Q: The target is ribonuclease VapC from Alphaproteobacteria: MTRYLLHTNIISNVIKPEPSGSLLAWMGAQKDEDLFIASLTVAEIRRGILEKPKGKKRSSLETWFEGSEGPQALFAGRVLSFDEKAGLVWARLMANGKARGRSRSALDTIIAAVAEANECVVVTDNEKDFEDVQIINPLRSSGSQAGDDSSNGPADSI

The starting minibinder is: MAIWLRLAKRYFRRVLRFVPDSEFGQLLRKILSSDYSEETVEEFREYYRENREEVERFFREYRR

Folding the sequences together gives this model.
């Protein structure tokens, strides 16, 4: 059984009006019990919503986030914490990662650390940020490699 | 399967606009009207398993 930790960009992509076809196919093949998100991913989604100007777009995202179709509800029981075990993994990854000239952010390293601590494969379209953990990129075969999801939230399609 | 279906809800509603009378569209409508009941989700899972190429064609056709 493979446990998958979905990076924030994956959630952002699949909720778009026109998500990646290859991502849809990959996710459709998975069982719910194999899909996880980090508590930091929930936080990043919330932060992104709070950073939008008040208005129709933000209100729609808030309704989604707080409702039965939002990340907290859908992944209830499958939200993985940045706990002490993951924190020790994080310390090692941060210490070892400095040699790359341009290190990955501390936040992305939290995702990698949670994944290692919980024996998850990271699902991401940003492979360079996760070179020190097991990854899969279900978007690679469908075309666009852009990690730009700031303009294509659920509010754009309602 | 329920996580995926709920996350991609906006996409599936868009597909319904183009193929509302197809078997795929009828299953999506049934899932949405039942608020993702276990029975309707399982029915869709079986359809997808048996019709993977057709379902994945919908994913590709409505990608712009």
């Amino acid at each position: 059984m493979t446990r998958y930790l979905l990076h924030t960009n994956i959630i952002s992509n699949v909720i778009k009006p026109e998500p990646s076809g290859s991502l849809l196919a990959w996710m459709g093949a998975q069982k719910d019990e194999d899909l996880f998100i980090a508590s930091l991913t929930v936080a990043e989604i919330r932060r992104g919503i709070l950073e939008k100007p008040k208005g129709k777009k933000r209100s729609s995202l808030e309704t989604w986030f707080e409702g039965s179709e939002g990340p907290q509800a859908l992944f209830a029981g499958r939200v993985l914490s940045f706990d002490e075990k993951a924190g020790l993994v994080w310390a090692r990854l941060m210490a070892n990662g400095k040699a790359r000239g341009r290190s990955r952010s501390a936040l992305d390293t939290i995702i990698a650390a949670v994944a290692e601590a919980n024996e998850c494969v990271v699902v991401t379209d940003n492979e360079k940020d996760f070179e020190d953990v097991q990854i899969i990129n279900p978007l690679r075969s469908s075309g666009s490699q852009a990690g730009d999801d700031s303009s294509n939230g659920p509010a754009d399609s309602i | 399967m329920a996580i995926w279906l709920r996350l991609a809800k906006r996409y599936f509603r868009r597909v319904l606009r183009f193929v509302p009378d197809s078997e795929f569209g009828q299953l999506l409508r049934k899932i949405l009207s039942s608020d993702y009941s276990e029975e309707t989700v399982e029915e869709f899972r079986e359809y997808y398993r048996e019709n993977r190429e057709e379902v994945e064609r919908f994913f590709r056709e409505y990608r712009r």

A: Every structure and binding outcome here is a computed prediction, and none comes from an experiment.

Q: Is asparagine in place of the binder's Arg6 deleterious to binding?

A: Yes, it is predicted to be deleterious. Arg6, in the first helix, lies against target Leu74, and the variant has no reliable bound pose. Asparagine may be too short to cover that leucine as arginine's long aliphatic stem does.

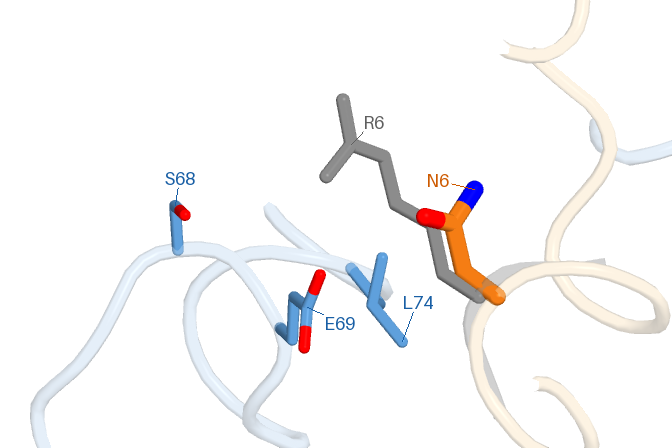
Asparagine (orange) in place of binder Arg6 (gray), with target Ser68, Glu69 and Leu74 in blue. Dashes in these pictures mark polar contacts in a single prediction; the description keeps to bonds found in a majority of the models.

Q: Does phenylalanine in place of Arg63 improve the binder's affinity?

A: No, predicted affinity drops. Arg63, in the fifth helix, grazes the target from Glu18 to Gly21, and the variant cannot be placed with confidence. A positive charge probably suits the surroundings of that glutamate better than an aromatic ring.

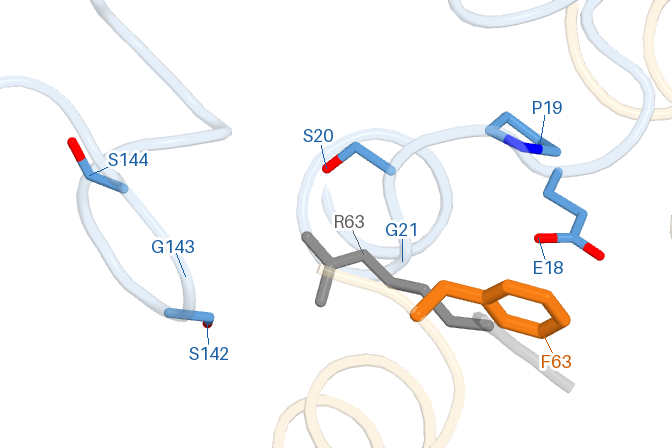
Phenylalanine in place of Arg63, with target Glu18, Pro19, Ser20 and Gly21.

Q: Is the variant with phenylalanine in place of Ile3, Tyr36 and Tyr48 a stronger binder than the running best?

A: No, it is modelled as weaker, with no dependable pose. Originally, Ile3 rests on target Asp32, Leu74 and Phe75, Tyr36 brushes target Glu69, and Tyr48 hydrogen-bonds to the backbone of target Ala25. A ring might crowd position 3, but the blame cannot be assigned to one swap.

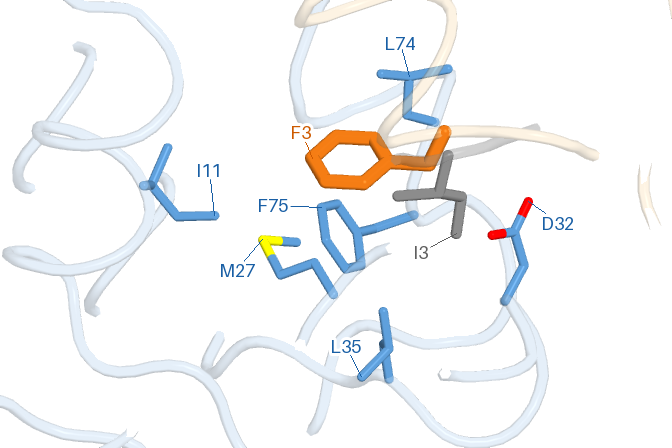
Phenylalanine in place of Ile3, with target Asp32, Leu35, Leu74 and Phe75.

Q: What is the expected outcome of phenylalanine in place of Tyr48 alone?

A: Probably unchanged binding. Without its hydroxyl, this fourth-helix residue loses the hydrogen bond to target Ala25, but the ring lies against target Ala25 and Gly28. The bond seems dispensable. The starting design remains the running best.

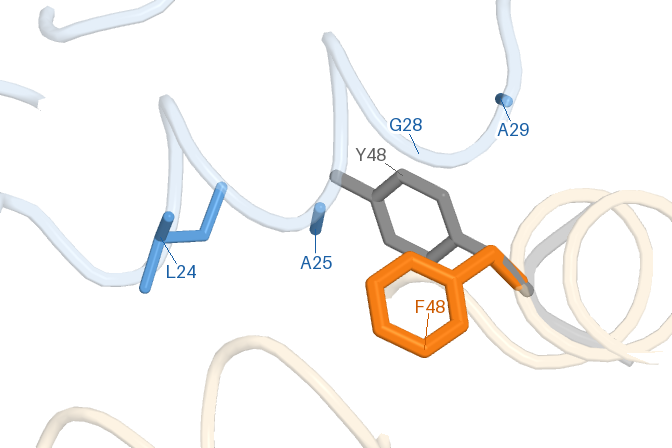
Phenylalanine in place of Tyr48, with target Ala25 and Gly28.

Q: Choose one label for serine in place of Ala2, valine in place of Leu7 and glycine in place of Ala8: beneficial, detrimental or neutral.

A: Detrimental, by prediction, and the pose becomes uncertain. Ala2 bonds through its backbone to target Asp32, Leu7 sits among target Val14, Ile15, Leu74 and Phe75, and Ala8 skims target Val14 and Leu24. Valine may underfill the hydrophobic patch, or glycine may loosen the binder's loop.

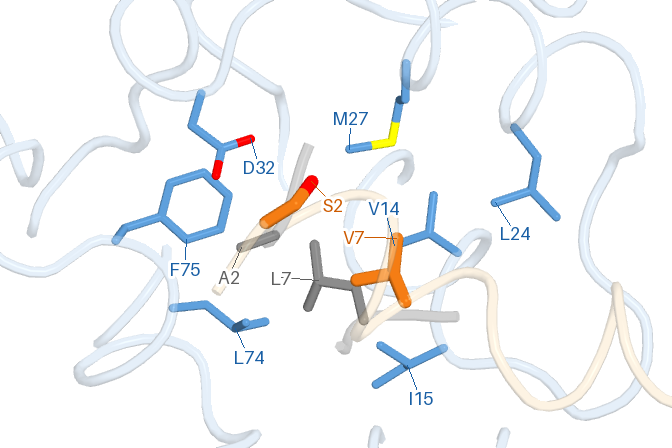
Valine in place of Leu7 and serine in place of Ala2, with target Val14, Asp32, Leu74 and Phe75.

Q: Is arginine in place of the binder's Tyr11 deleterious?

A: Yes, the computed effect is deleterious, and no convincing pose emerges. Tyr11, in the second helix, covers target Pro19 and Leu24. That nonpolar surface is probably a poor home for a charge.

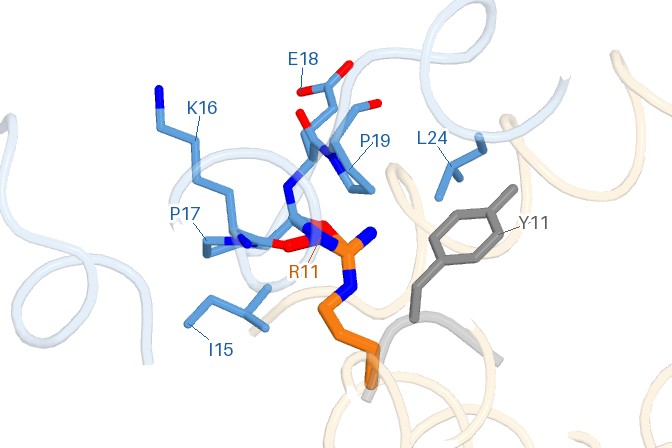
Arginine in place of Tyr11, with target Pro17, Glu18, Pro19 and Leu24.

Q: Does valine in place of Ala8 improve the binder's affinity?

A: No, modelled affinity drops, and the placement is unreliable. Ala8, in the loop after the first helix, has only light contact with target Val14 and Leu24. Valine branches close to the backbone, which may suit this turn badly despite the hydrophobic neighbours.

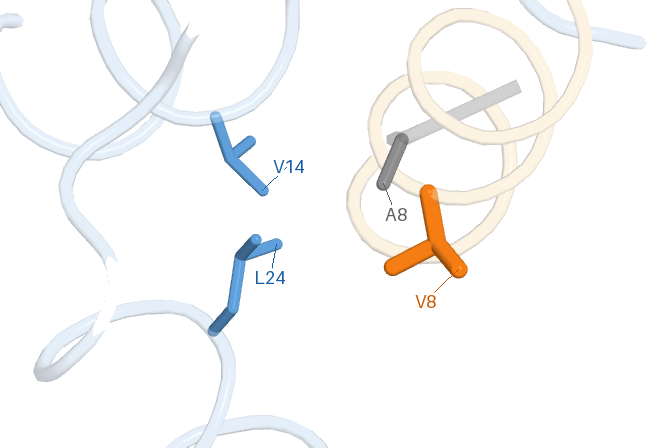
Valine in place of Ala8, with target Val14 and Leu24.

Q: Is the variant with glutamine in place of Met1 a stronger binder than the running best?

A: No, it is predicted to be equivalent and is not kept. Met1 touches target Gly28 and makes a backbone hydrogen bond to target Asp32, whereas glutamine merely grazes that aspartate. These terminal contacts apparently contribute little.

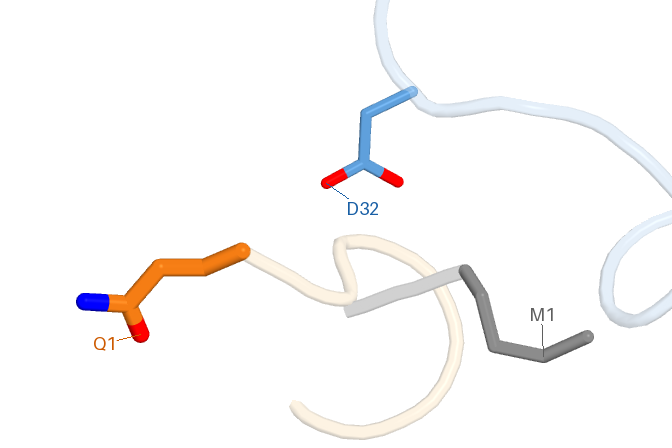
Glutamine in place of Met1, with target Asp32.

Q: What is the expected outcome of leucine in place of Met1, glutamate in place of Ala8 and glutamine in place of Phe59?

A: Probably diminished binding, with no trustworthy pose. Besides altering the binder's terminus, the swaps put a charge near target Val14 and Leu24 and remove a fifth-helix ring from target Leu24 and Ala25. Either could be costly on such nonpolar ground.

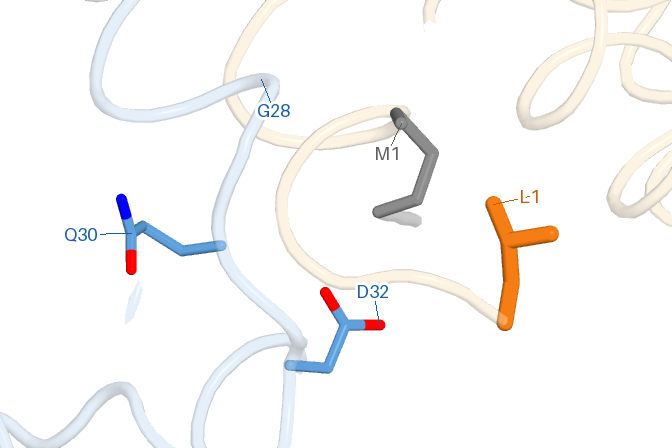
Leucine in place of Met1, with target Gly28, Gln30 and Asp32.

Q: Choose one label for proline in place of Ala2, valine in place of Trp4 and threonine in place of Tyr11: beneficial, detrimental or neutral.

A: Beneficial in the prediction, so this becomes the running best. Pro2 loses the backbone bond to target Asp32, as proline has no amide hydrogen. Val4 stays against target Leu24 and Met27 but gives up tryptophan's hydrogen bond and its contact with target Gly28. Thr11 keeps target Pro19 and leaves Leu24.

Meanwhile, binder Arg6 and Arg14 gain hydrogen bonds to the backbones of target Ser68 and Pro17, respectively. Smaller side chains may let the binder settle better, though no single swap can be credited.

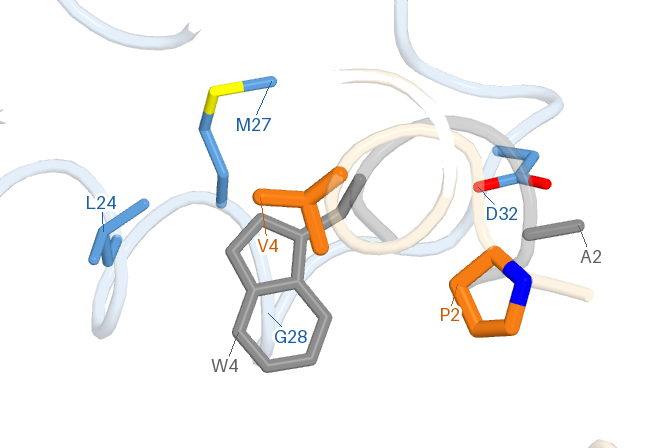
Valine in place of Trp4 and proline in place of Ala2, with target Leu24, Met27, Gly28 and Asp32.

Q: Is leucine in place of the binder's Ile3 deleterious?

A: No, it is predicted to be advantageous and is carried forward. In the running best, Ile3 contacts target Asp32 and Phe75. Leucine keeps the backbone bond to that aspartate and reaches target Leu35 and Leu74 as well as Phe75. Branching farther from the backbone seems to fit this hydrophobic cluster better.

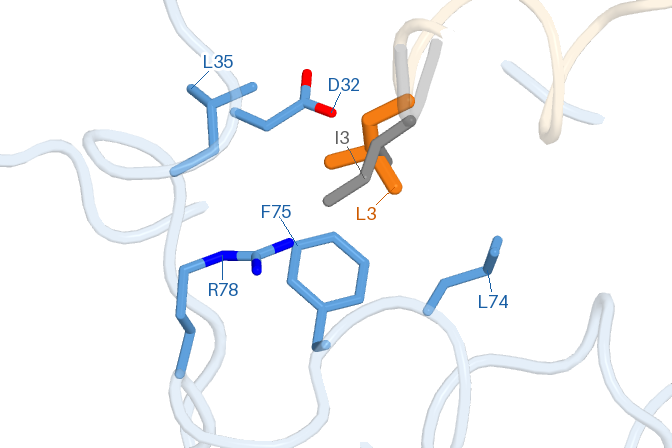
Leucine in place of Ile3, with target Asp32, Leu35, Leu74 and Phe75.

Q: Does glycine in place of Arg63 improve the binder's affinity?

A: No, predicted affinity drops sharply. Arg63 now lies against target Glu18 and hydrogen-bonds to the backbone of target Pro19. Glycine hardly reaches that loop, the binder shifts, and its Arg45 loses bonds to target Gln30 and Asp32. Arg63 may anchor this end of the binder.

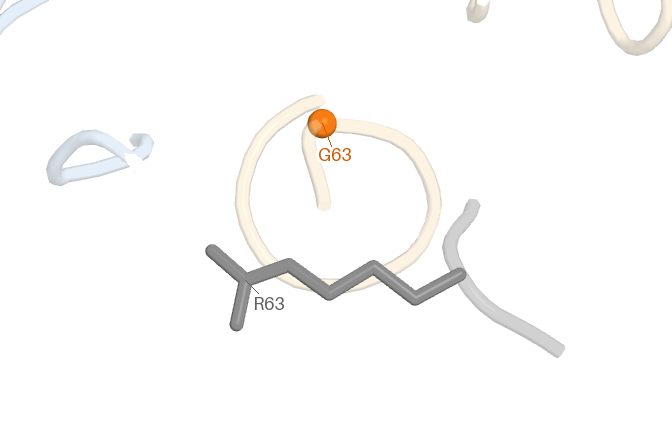
Glycine in place of binder Arg63.

Q: Is the variant with isoleucine in place of Ala8 and aspartate in place of Glu56 a stronger binder than the running best?

A: No, it is computed to be far weaker, with no clear pose. Glu56, in the fifth helix, touches target Ser22 and Ala25, and aspartate may fall short of them. Isoleucine also repeats valine's branching at position 8. Either swap could be responsible.

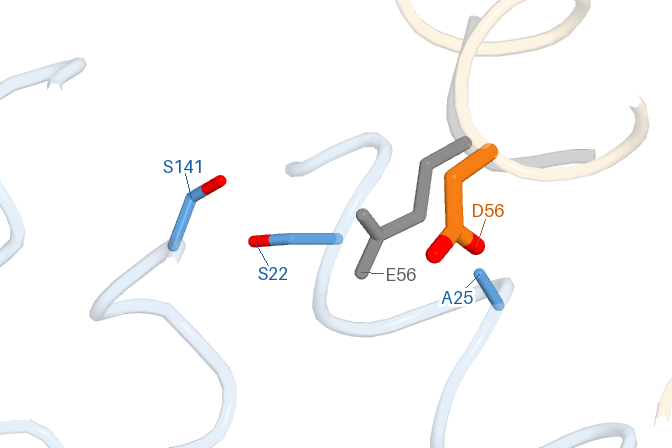
Aspartate in place of Glu56, with target Ser22, Ala25 and Ser141.

Q: What is the expected outcome of aspartate in place of the binder's Glu53?

A: Probably improved binding, and the swap is kept. Neither side chain holds a steady target contact from this fifth-helix position, while binder Thr11 loses target Leu24 and binder Glu56 loses target Ala25. The contacts do not explain the gain.

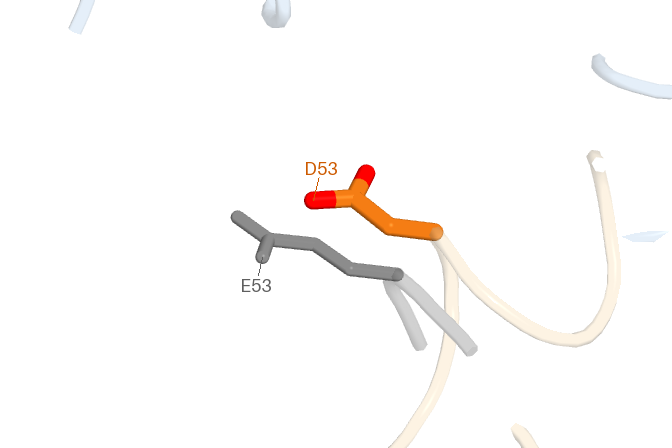
Aspartate in place of binder Glu53.

Q: Choose one label for methionine in place of Leu7 with asparagine in place of Ala8: beneficial, detrimental or neutral.

A: Beneficial, as modelled, and both join the running best. Where Leu7 meets target Val14 and Leu74, flexible methionine adds target Ile11 and Phe75. Asn8 replaces alanine's faint contact with hydrogen bonds to the backbone of target Val14 and Lys16. Binder Arg6 and Lys9 also gain salt bridges to target Asp32 and Glu69, respectively. Fuller packing and polar pairing may both help, but their shares cannot be separated.

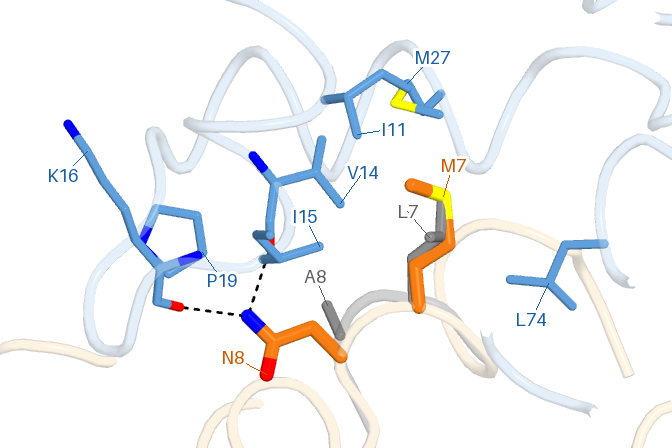
Methionine in place of Leu7 and asparagine in place of Ala8, with target Ile11, Val14, Lys16 and Leu74.

Q: Is leucine in place of the binder's Phe12 deleterious?

A: Yes, it is predicted to be strongly deleterious, leaving no credible pose. Phe12, in the second helix, presses against target Leu24. Since leucine is also hydrophobic, the ring's size and shape probably matter, perhaps for the binder's own fold too.

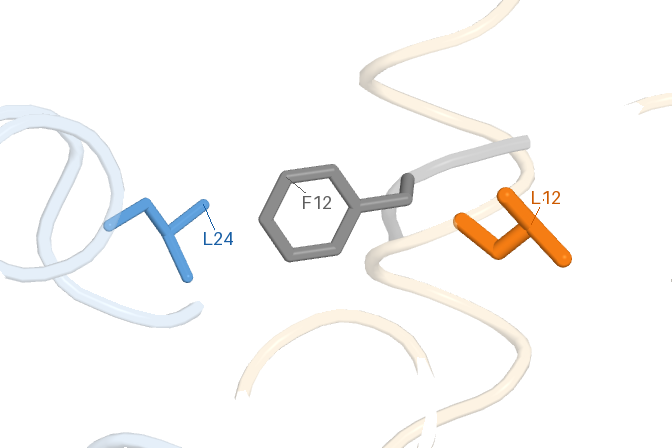
Leucine in place of Phe12, with target Leu24.

Q: Does isoleucine in place of Leu3, with tyrosine in place of Glu56, improve the binder's affinity?

A: No, computed affinity drops. Ile3 loses target Leu35, consistent with the earlier preference for leucine. Tyr56 still touches target Ser22 but lacks the hydrogen bonds that glutamate now makes to target Ser142. Both losses may contribute.

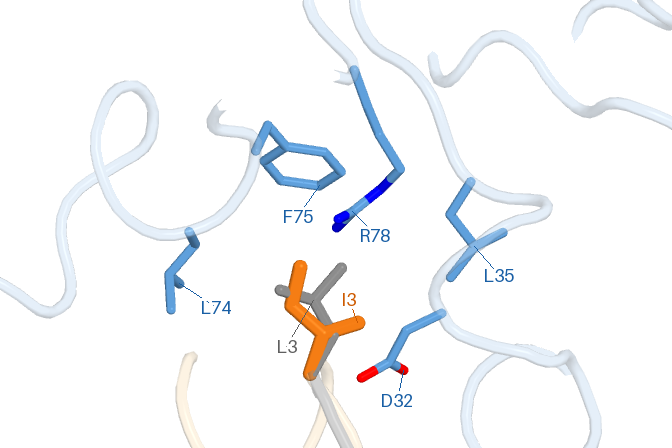
Isoleucine in place of Leu3, with target Asp32, Leu35, Leu74 and Phe75.

Q: Is the variant with glutamate in place of Ser34 and glycine in place of Arg63 a stronger binder than the running best?

A: No, it is predicted to be weaker. Position 34, in the third helix, has no lasting target contact either way. Gly63 gives up arginine's packing against target Glu18, and binder Tyr62 loses its bond to the backbone of target Pro19. Glycine is the likelier cause, given its earlier effect alone.

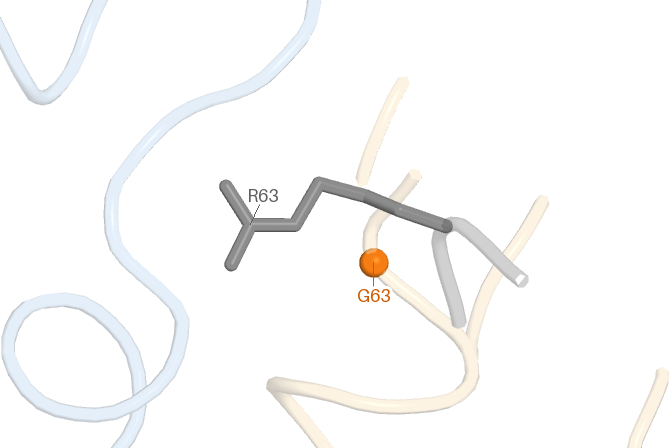
Glycine in place of binder Arg63.

Q: What is the expected outcome of lysine in place of the binder's Glu61?

A: Probably greatly diminished binding. Neither residue steadily touches the target, yet binder Asp53 and Glu56 lose hydrogen bonds that the running best makes to target Ser142, and binder Arg45 loses packing against target Gln30. Reversing the charge may disturb the fifth helix, but no direct contact accounts for it.

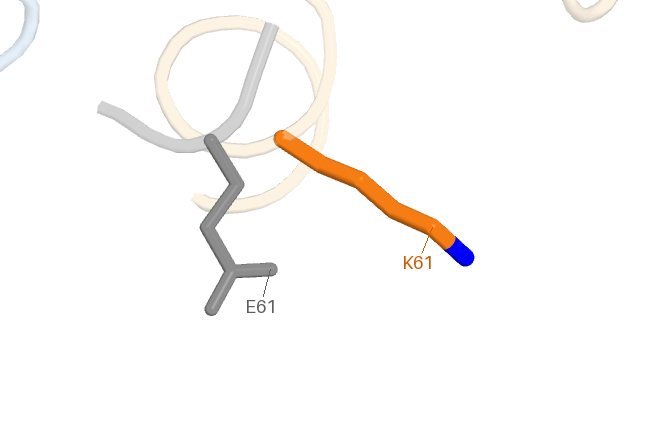
Lysine in place of binder Glu61.

Q: Which design is the best overall?

A: The one carrying Pro2, Leu3, Val4, Met7, Asn8, Thr11 and Asp53. It is predicted to bind far better than the start, with a confidently modelled interface: MPLVLRMNKRTFRRVLRFVPDSEFGQLLRKILSSDYSEETVEEFREYYRENRDEVERFFREYRR

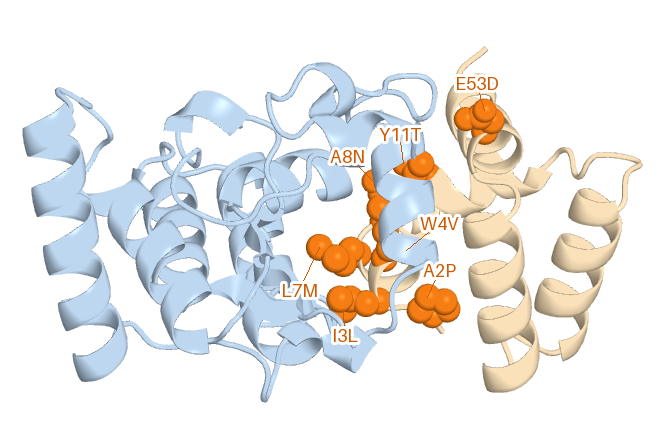
The final complex, with the target pale blue, the binder pale orange and the changed side chains as orange spheres.

Q: What does this target want from a binder?

A: The predictions favor well-fitted hydrophobic side chains at the center: binder Leu3 and Met7 around target Leu74 and Phe75, and binder Val4 and the rings of Phe12 and Phe59 around target Leu24.

Around these they favor polar partners. Binder Asn8, Thr11 and Tyr62 bond to the target backbone from Val14 to Pro19. Positive side chains at binder positions 6, 9 and 63 meet target Asp32, Glu69 and Glu18, respectively, and acidic ones at 53 and 56 meet target Ser142. Binder Phe44, Arg45 and Tyr48 line the target from Ala25 to Lys31.

They disfavor asparagine at binder position 6, valine and perhaps isoleucine at 8, arginine at 11, leucine at 12, and glycine or phenylalanine at 63. They also disfavor lysine at 61, even though that position has no steady contact with the target.